# Antibody Fv mutants against the chromosome partitioning protein ParA

A glutamate flanked by alanines and leucines sat in the middle of the mostly helical site that this antibody Fv covered on ParA, a chromosome partitioning protein from Gammaproteobacteria. The sequence used may represent a single domain.

Target sequence: MPEQQLRAQLEALQQTLDDPEFDLSAEERRSLEELANNLEARLLVSEANEESVADPSLADGINLLVEDFAERYPTLSATLRNVVQTLSNMGI

Starting Fv: VH: QVQLVQSGAEVKKPGSSVKVSCKASGGDFVYQLIHWVRQAPGQGLEWIGRILPYANLINYNQKFKGRATITADKSTSTAYMELSSLRSEDTAVYYCARLPGKILRNRDYWGQGTLVTVSS VL: QIQLTQSPSSLSASVGDRVTITCSASSSVKSVYWYQQKPGKAPKAWIYYTNKLASGVPSRFSGSGSGTDYTLTISSLQPEDFATYYCQQEEGQPITFGGGTKVEIK

This is the structural model for those sequences.
Amino acid sequence: MPEQQLRAQLEALQQTLDDPEFDLSAEERRSLEELANNLEARLLVSEANEESVADPSLADGINLLVEDFAERYPTLSATLRNVVQTLSNMGI
Amino acid sequence: QVQLVQSGAEVKKPGSSVKVSCKASGGDFVYQLIHWVRQAPGQGLEWIGRILPYANLINYNQKFKGRATITADKSTSTAYMELSSLRSEDTAVYYCARLPGKILRNRDYWGQGTLVTVSS
Amino acid sequence: QIQLTQSPSSLSASVGDRVTITCSASSSVKSVYWYQQKPGKAPKAWIYYTNKLASGVPSRFSGSGSGTDYTLTISSLQPEDFATYYCQQEEGQPITFGGGTKVEIK
């Protein structure tokens, strides 16, 4: 179920935001928090059987974060890549 | 950093309506799940409802359905809660809040509260 | 709706005492949240998801429980812990809060 996959990925992202091992800049933290809010909102709309507005720039923005974290935090980068794939599977 | 600023205190007569505003800043308003919670003097907390502005997705506590109307204005980043047919029991401090979620947020953000007094 | 019953409704204890507050749900929930509220202030999340301390919460606070029975414990009560504590569930609609436990320092 893609909603269940997205929920698991959001939990992983929140754990990253709470983990002091991740030395995130204020800008990086803000970007990840905004992404998490967007994904949670889209999950709530999907669970309510409402139409979600497509945002083509969402995948592009996530892919920039994938590249930004690829060397420093490869597990975070992999989670973000999986988010892109899960969103594609949900048609958003 | 999310900040929630509410409209000022109101004194209302029974049978009238009140509309409390909640202006959000410091985040992307449309994706913020905004809750409304009230607290009568000396009493506990009571959930009224919530709105997700992104999809205008609204949930009400059934106790208030028919009297409460929750809306959002994306252009001003402001949520509203209107309560009609006021009674003295509706005297309370009304809060807007971003509450901790099941998955996300280990933080909450509360407005300063709006005292609504209903008296004849 | 899921009712949350807090016990005791109020308590008075000395600095250094161990304090335990309970929250009982009318049906099973996956987790509860705890809020601290001081007079004249908005509530503040204190413990989220049963046992995770919010940022800045002293380690003398802890949460535990599952199913219908949840607790908040203060291992060594301090003067700044004077407040009312509320539990909350979000599993069922409407979202409900416990009636509160007022903690007073002797």
């Amino acid at each position: 179920m893609p909603e269940q996959q997205l929920r698991a990925q959001l939990e992983a992202l929140q754990q990253t935001l709470d983990d002091p091992e991740f030395d995130l800049s204020a800008e990086e933290r803000r970007s990840l928090e905004e992404l998490a809010n967007n994904l949670e909102a889209r999950l709530l709309v999907s669970e309510a059987n409402e139409e979600s507005v497509a945002d083509p720039s969402l995948a592009d923005g996530i892919n920039l974060l994938v590249e930004d974290f690829a060397e420093r935090y490869p597990t975070l980068s992999a989670t973000l890549r999986n988010v892109v794939q899960t969103l594609s599977n949900m048609g958003i | 950093q999310v900040q929630l600023v509410q409209s000022g205190a109101e004194v209302k007569k029974p049978g009238s309506s009140v509309k409390v505003s909640c202006k959000a800043s410091g985040g992307d308003f449309v994706y913020q799940l905004i809750h409304w919670v009230r607290q009568a003097p000396g009493q506990g907390l009571e959930w009224i409802g919530r709105i997700l502005p992104y999809a205008n997705l609204i949930n009400y506590n059934q106790k208030f359905k028919g009297r409460a109307t929750i809306t959002a204005d994306k252009s001003t980043s402001t949520a509203y809660m209107e309560l009609s047919s006021l009674r003295s029991e509706d005297t309370a401090v009304y809060y807007c809040a971003r509450l901790p979620g099941k998955i996300l947020r280990n933080r909450d953000y509360w407005g300063q509260g709006t005292l609504v007094t209903v008296s004849s | 709706q899921i009712q949350l019953t807090q016990s005791p409704s109020s308590l008075s204890a000395s600095v250094g005492d161990r304090v335990t507050i309970t929250c009982s749900a009318s049906s099973s929930v996956k987790s509860v949240y705890w809020y601290q509220q001081k007079p004249g202030k908005a509530p503040k999340a204190w413990i989220y998801y049963t046992n995770k301390l919010a940022s800045g919460v002293p380690s003398r606070f802890s949460g535990s429980g599952s199913g219908t029975d949840y607790t908040l414990t203060i291992s060594s009560l301090q003067p700044e812990d004077f407040a009312t504590y509320y539990c909350q569930q979000e599993e069922g609609q409407p979202i409900t809060f416990g009636g509160g436990t007022k903690v007073e320092i002797k």

Every structure and every effect on binding came from a computational model, and none was measured. Residues were numbered sequentially along each chain, rather than by an antibody scheme.

In the starting complex that glutamate, target E40, formed a salt bridge with VH R98 and lay against VH L104, both in CDR-H3. CDR-H1 rested on target N37, N38 and A41, and CDR-H2 ran from target A41 to V53. Each mutant was built on the running best, initially the starting Fv, and compared with it.

## VH R98L and N106H

Together, the CDR-H3 mutations R98L and N106H left predicted binding essentially unchanged and were not kept. Leucine gave up the arginine's salt bridge to target E40 and hydrogen bond to N37. Histidine leaned on target Q14, whereas asparagine had bonded to D18. That packing, and a new contact between VH L33 and target L44, may have offset the polar losses.

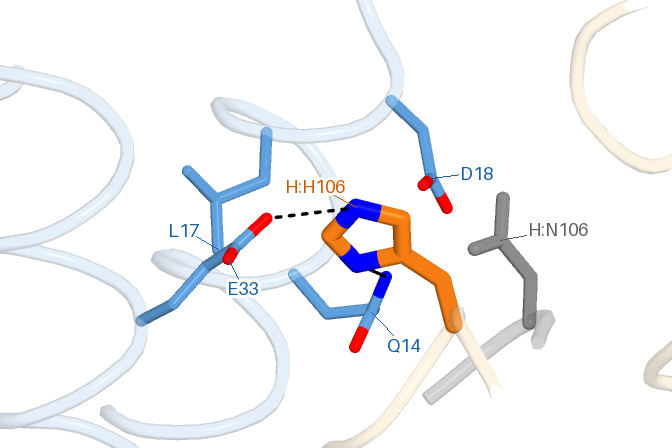
VH N106H beside target Q14, L17, D18 and E33, with the old side chain gray, the new one orange and target residues blue. The close-ups each come from a single predicted structure, whose polar contacts are dashed; the discussion ignores those that don't recur across predictions.

## VH G101S and N106R

The CDR-H3 mutant carrying G101S and N106R was predicted to bind far more tightly and became the running best. Serine hydrogen-bonded to target E40, where glycine had made no lasting contact, and arginine exchanged the asparagine's bond to target D18 for a salt bridge with E40. VH R98 released target N37 and E40, while VH R105 engaged target Q14 and D18. The rearranged loop plausibly complemented both carboxylates better.

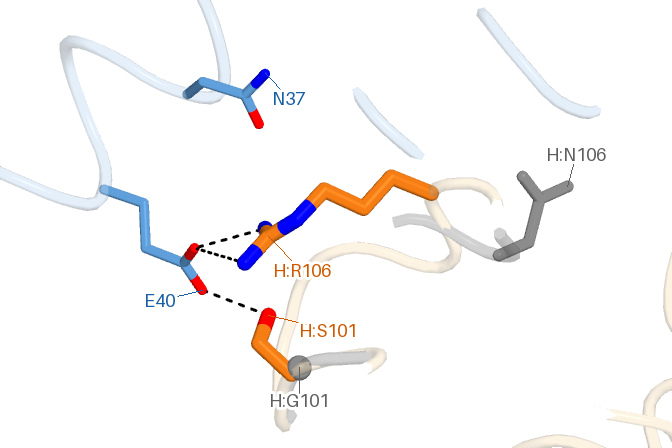
VH G101S and N106R near target N37 and E40, with the old binder laid onto the new pose.

## VH R105P

R105P, in CDR-H3, reduced predicted binding and was dropped. Arginine had paired with target D18, lain against Q14 and made a backbone hydrogen bond to it. Proline, which lacks both a charge and a backbone NH, kept none of these contacts. Nearby, VH I103 also came away from target L10 and E11.

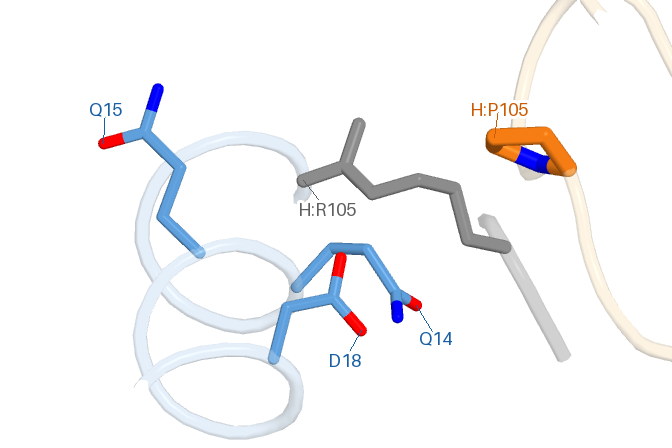
VH R105P with target Q14, Q15 and D18.

## VH L33K and L104D

The calculation strongly disfavored combining L33K in CDR-H1 with L104D in CDR-H3. Lysine gained a salt bridge to target E40, but aspartate put a negative charge beside that same glutamate, where leucine had packed against target A36 and E40. VH S101 also lost its bond to the glutamate. Repulsion was a likely cause, although the two mutations were not separated.

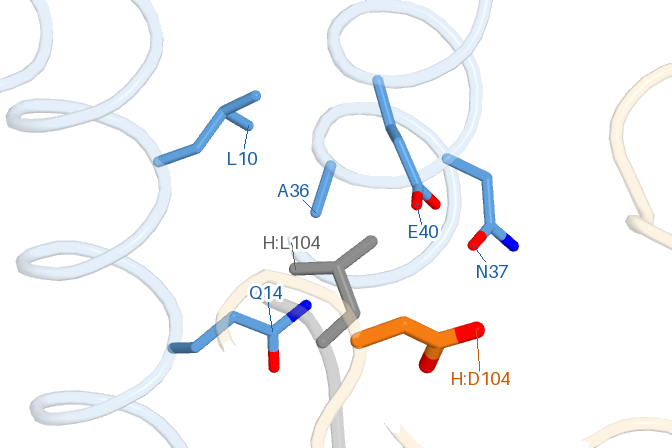
VH L104D among target L10, Q14, A36, N37 and E40.

## VH R106N

Restoring asparagine with R106N was predicted to be deleterious, so arginine stayed. The salt bridge to target E40 disappeared, and asparagine only grazed target Q14 and D18. Because VH S101 remained, this mutant showed that the arginine contributed in its own right, probably by supplying a countercharge.

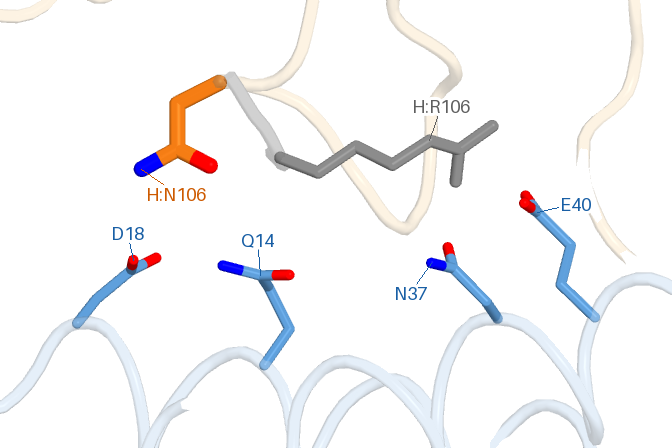
VH R106N with target Q14, D18, N37 and E40.

## VH Y54L

Predicted binding improved with Y54L in CDR-H2, and the mutation was carried forward. Tyrosine had hydrogen-bonded to target R42, S52 and the backbone of V53. Leucine lost those bonds but kept the packing on target R42 and V45 and extended it to A41 and S52, while VH Y31 regained a bond to target N38. A compact aliphatic side chain apparently suited this alanine and valine surface.

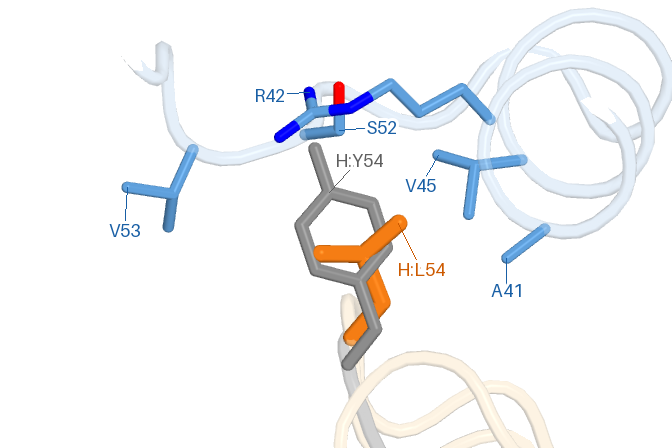
VH Y54L beside target A41, R42, V45, S52 and V53.

## VH I103Y

With I103Y in CDR-H3, the Fv was predicted to bind more tightly, giving a new running best. Isoleucine had touched target R7, L10 and E11. Tyrosine stayed on target R7, reached across to E40, L43 and L44, and made a backbone hydrogen bond to Q14. Bridging these two stretches of helix may explain the gain. CDR-H1 also added contacts, from VH D28, Y31 and L33 to target E34, D55 and L44, respectively.

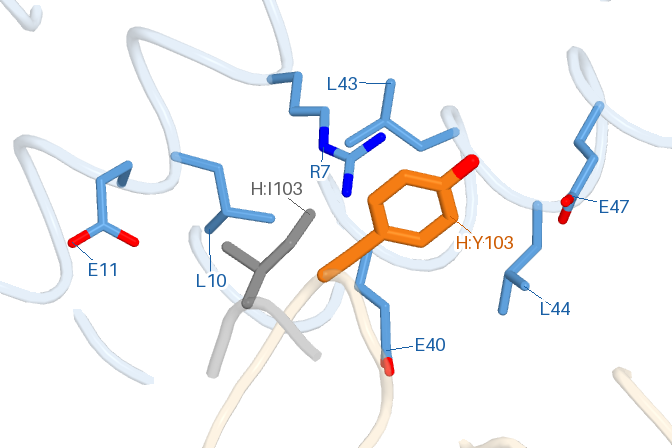
VH I103Y among target R7, L10, E11, E40, L43, L44 and E47.

## VH L104H

The L104H mutant was predicted to bind more weakly and was set aside. Leucine had nestled against target Q14, A36 and E40, whereas histidine contacted only E40. It formed a hydrogen bond there, but VH S101 lost its own, so the polar ring seemed to offer little in return for the lost packing.

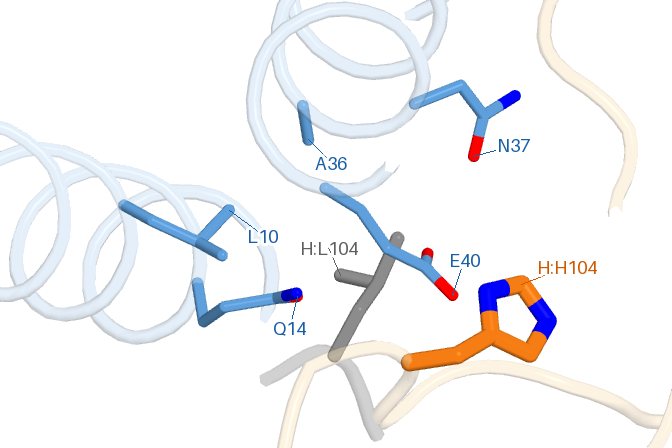
VH L104H with target L10, Q14, A36, N37 and E40.

## VH L54M and Y103I

Pairing L54M with Y103I reduced predicted binding, and neither was retained. Methionine covered the same target residues as leucine, by then A41, R42, V45 and V53. Isoleucine retreated to target R7, L10 and E11, and the CDR-H1 contacts that had come with tyrosine vanished. Given the result of I103Y, the reversal was the likelier cause, and methionine's own effect remained unknown.

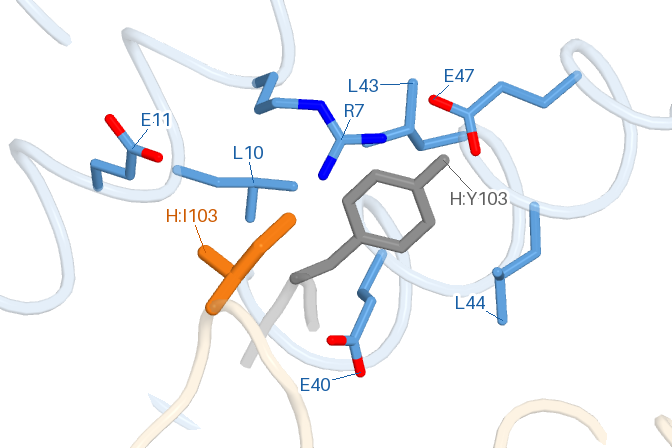
VH Y103I among target R7, L10, E11, E40, L43, L44 and E47.

## VH R50E

R50E, a charge reversal in CDR-H2, was disfavored by the calculation. Arginine had merely brushed target L44 and glutamate found no stable partner, so direct contacts explained little. Added negative charge may have been unwelcome near this acidic target, and the salt bridge from VH K102 to target E47 was also lost.

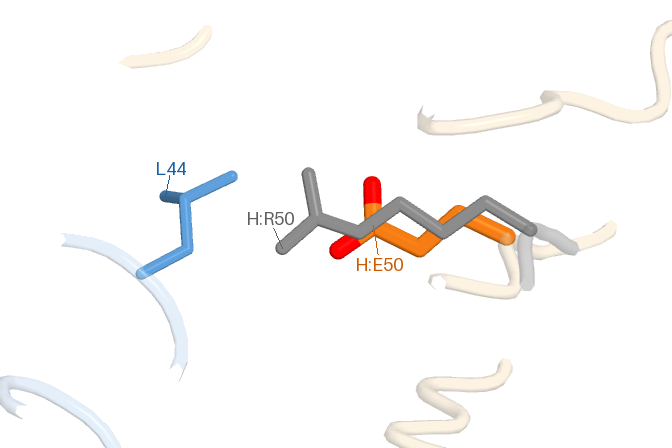
VH R50E near target L44.

## VH D28H

In CDR-H1, D28H was predicted to be neutral, and the running best kept its aspartate. Both residues made a backbone hydrogen bond with target E34. Such a bond need not depend on the binder's side chain, which probably accounted for the tolerance.

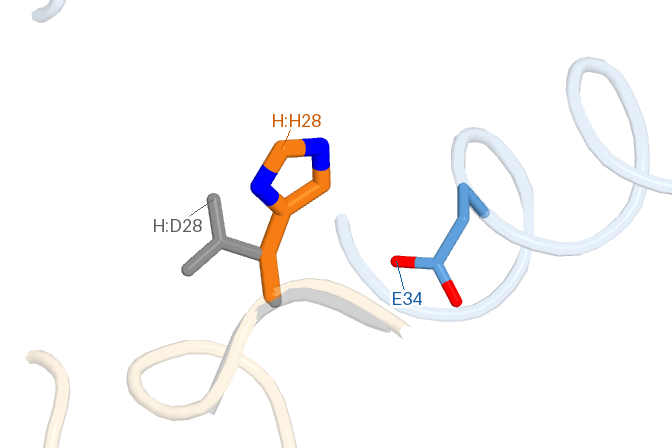
VH D28H next to target E34.

## VH L104T

L104T sharply reduced predicted binding. Threonine still touched target A36 and E40 and added a hydrogen bond to the glutamate, but it no longer reached target Q14. Its neighbors lost contacts too, VH K102 with target E47 and VH Y103 with target L44. The shorter, β-branched side chain may have unsettled the loop.

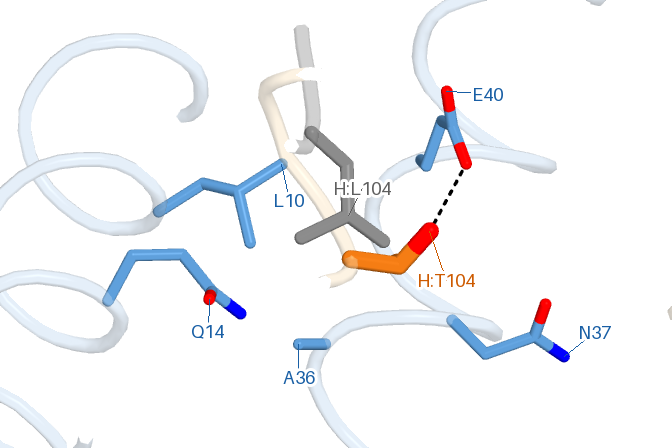
VH L104T with target L10, Q14, A36, N37 and E40.

## VH R105P alongside L54 and Y103

Introduced into the running best that now held VH L54 and Y103, R105P was predicted to be deleterious. Here arginine had formed salt bridges with both target E11 and D18, and proline retained only packing on target Q14. VH R106 took up a salt bridge to target D18, but apparently could not make up the difference.

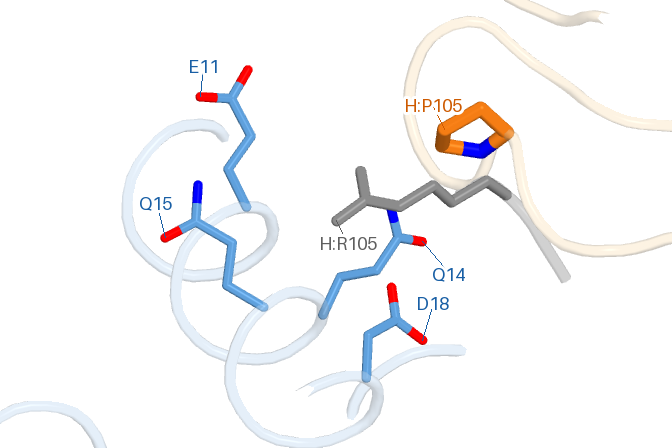
VH R105P beside target E11, Q14, Q15 and D18.

## VH Y31Q

The CDR-H1 mutant Y31Q was predicted to bind more weakly. Tyrosine had rested on target N37, N38 and A41 and hydrogen-bonded to N38, R42 and D55. Glutamine kept the contacts with both asparagines and added bonds to target E34, but missed A41, R42 and D55. The ring's breadth and reach seemed to matter more than the substitute bonds.

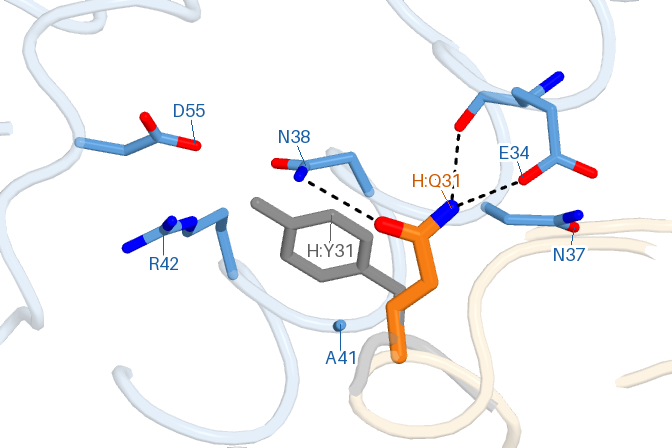
VH Y31Q among target E34, N37, N38, A41, R42 and D55.

## VH Y103S

Predicted binding was greatly reduced by Y103S. Serine hydrogen-bonded to target R7 and touched L10, but left behind the tyrosine's contacts with target E40, L43 and L44. CDR-H1 again lost contacts with target E34, D55 and L44. Taken with the isoleucine result, this suggested that the position rewarded a large packing surface.

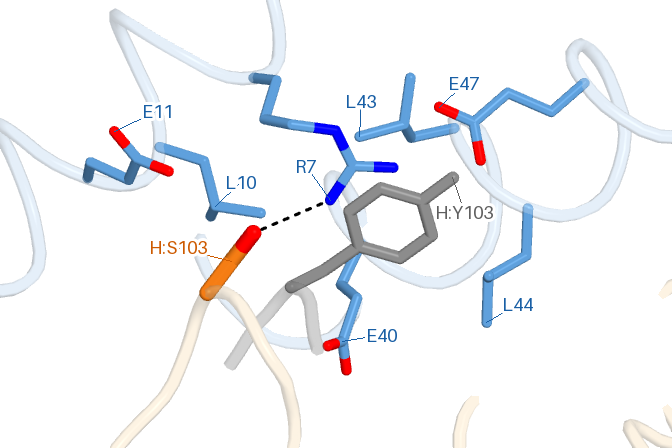
VH Y103S with target R7, L10, E11, E40, L43, L44 and E47.

## VH L104Y

L104Y was strongly disfavored by the calculation. Despite its size, tyrosine only skimmed target N37 and E40, in place of leucine's packing on Q14, A36 and E40. The salt bridges from VH R106 to target E40 and from VH K102 to target E47 both broke. The ring probably fitted poorly in the space leucine had filled.

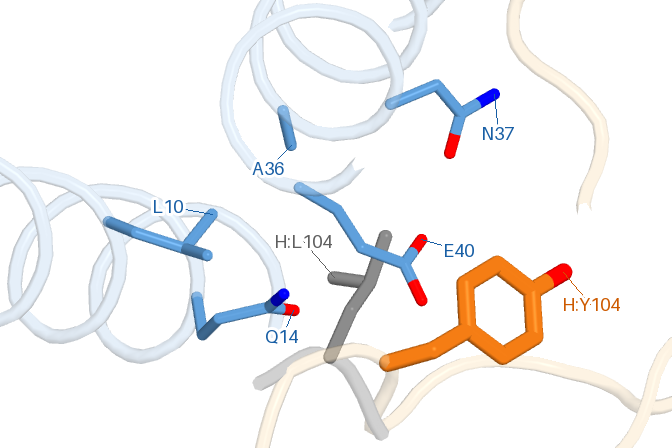
VH L104Y beside target L10, Q14, A36, N37 and E40.

## VH Y54L, G101S, I103Y and N106R combined

The overall best design carried these four mutations, with VL unchanged. Its interface was modelled with confidence, and it was predicted to bind far more tightly than the starting Fv.

Final Fv: VH: QVQLVQSGAEVKKPGSSVKVSCKASGGDFVYQLIHWVRQAPGQGLEWIGRILPLANLINYNQKFKGRATITADKSTSTAYMELSSLRSEDTAVYYCARLPSKYLRRRDYWGQGTLVTVSS VL: QIQLTQSPSSLSASVGDRVTITCSASSSVKSVYWYQQKPGKAPKAWIYYTNKLASGVPSRFSGSGSGTDYTLTISSLQPEDFATYYCQQEEGQPITFGGGTKVEIK

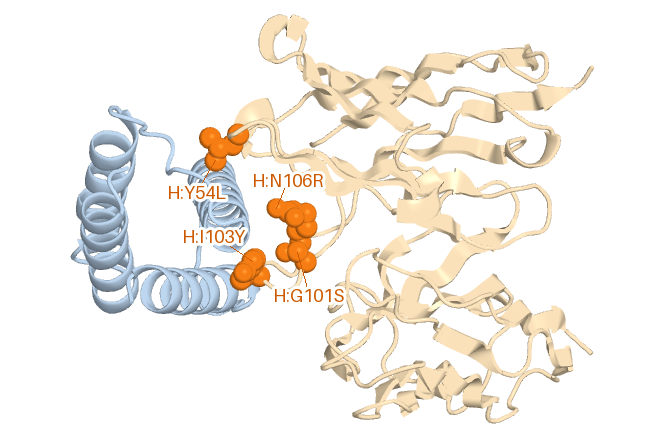
The final complex, with the target pale blue, the binder pale orange and the side chains that differ from the start as orange spheres.

## What the predictions favored

VH carried the interface. In CDR-H3, the predictions favored hydrogen-bond donors and positive charges facing the target's acids: VH S101 and R106 at target E40, and VH R105 at target E11 and D18. Both arginines were supported by single mutants, whereas the serine was never changed alone. Between these polar residues, VH 103 did best with a large aromatic ring reaching target L43 and L44, and VH 104 with leucine against target A36.

Along target A41 to A48, the preferred design presented an aliphatic surface made of VH L33, L52, L54, A55 and L57, with leucine favored over tyrosine at VH 54. Tyrosine at VH 31 combined packing with hydrogen bonds, while VH 28 accepted either aspartate or histidine.

The predictions argued against proline at VH 105, smaller side chains at VH 31 and 103, glutamate at VH 50, and polar or aromatic replacements at VH 104. Mutants that gained a hydrogen bond at VH 31, 103 or 104 while giving up packing were consistently disfavored.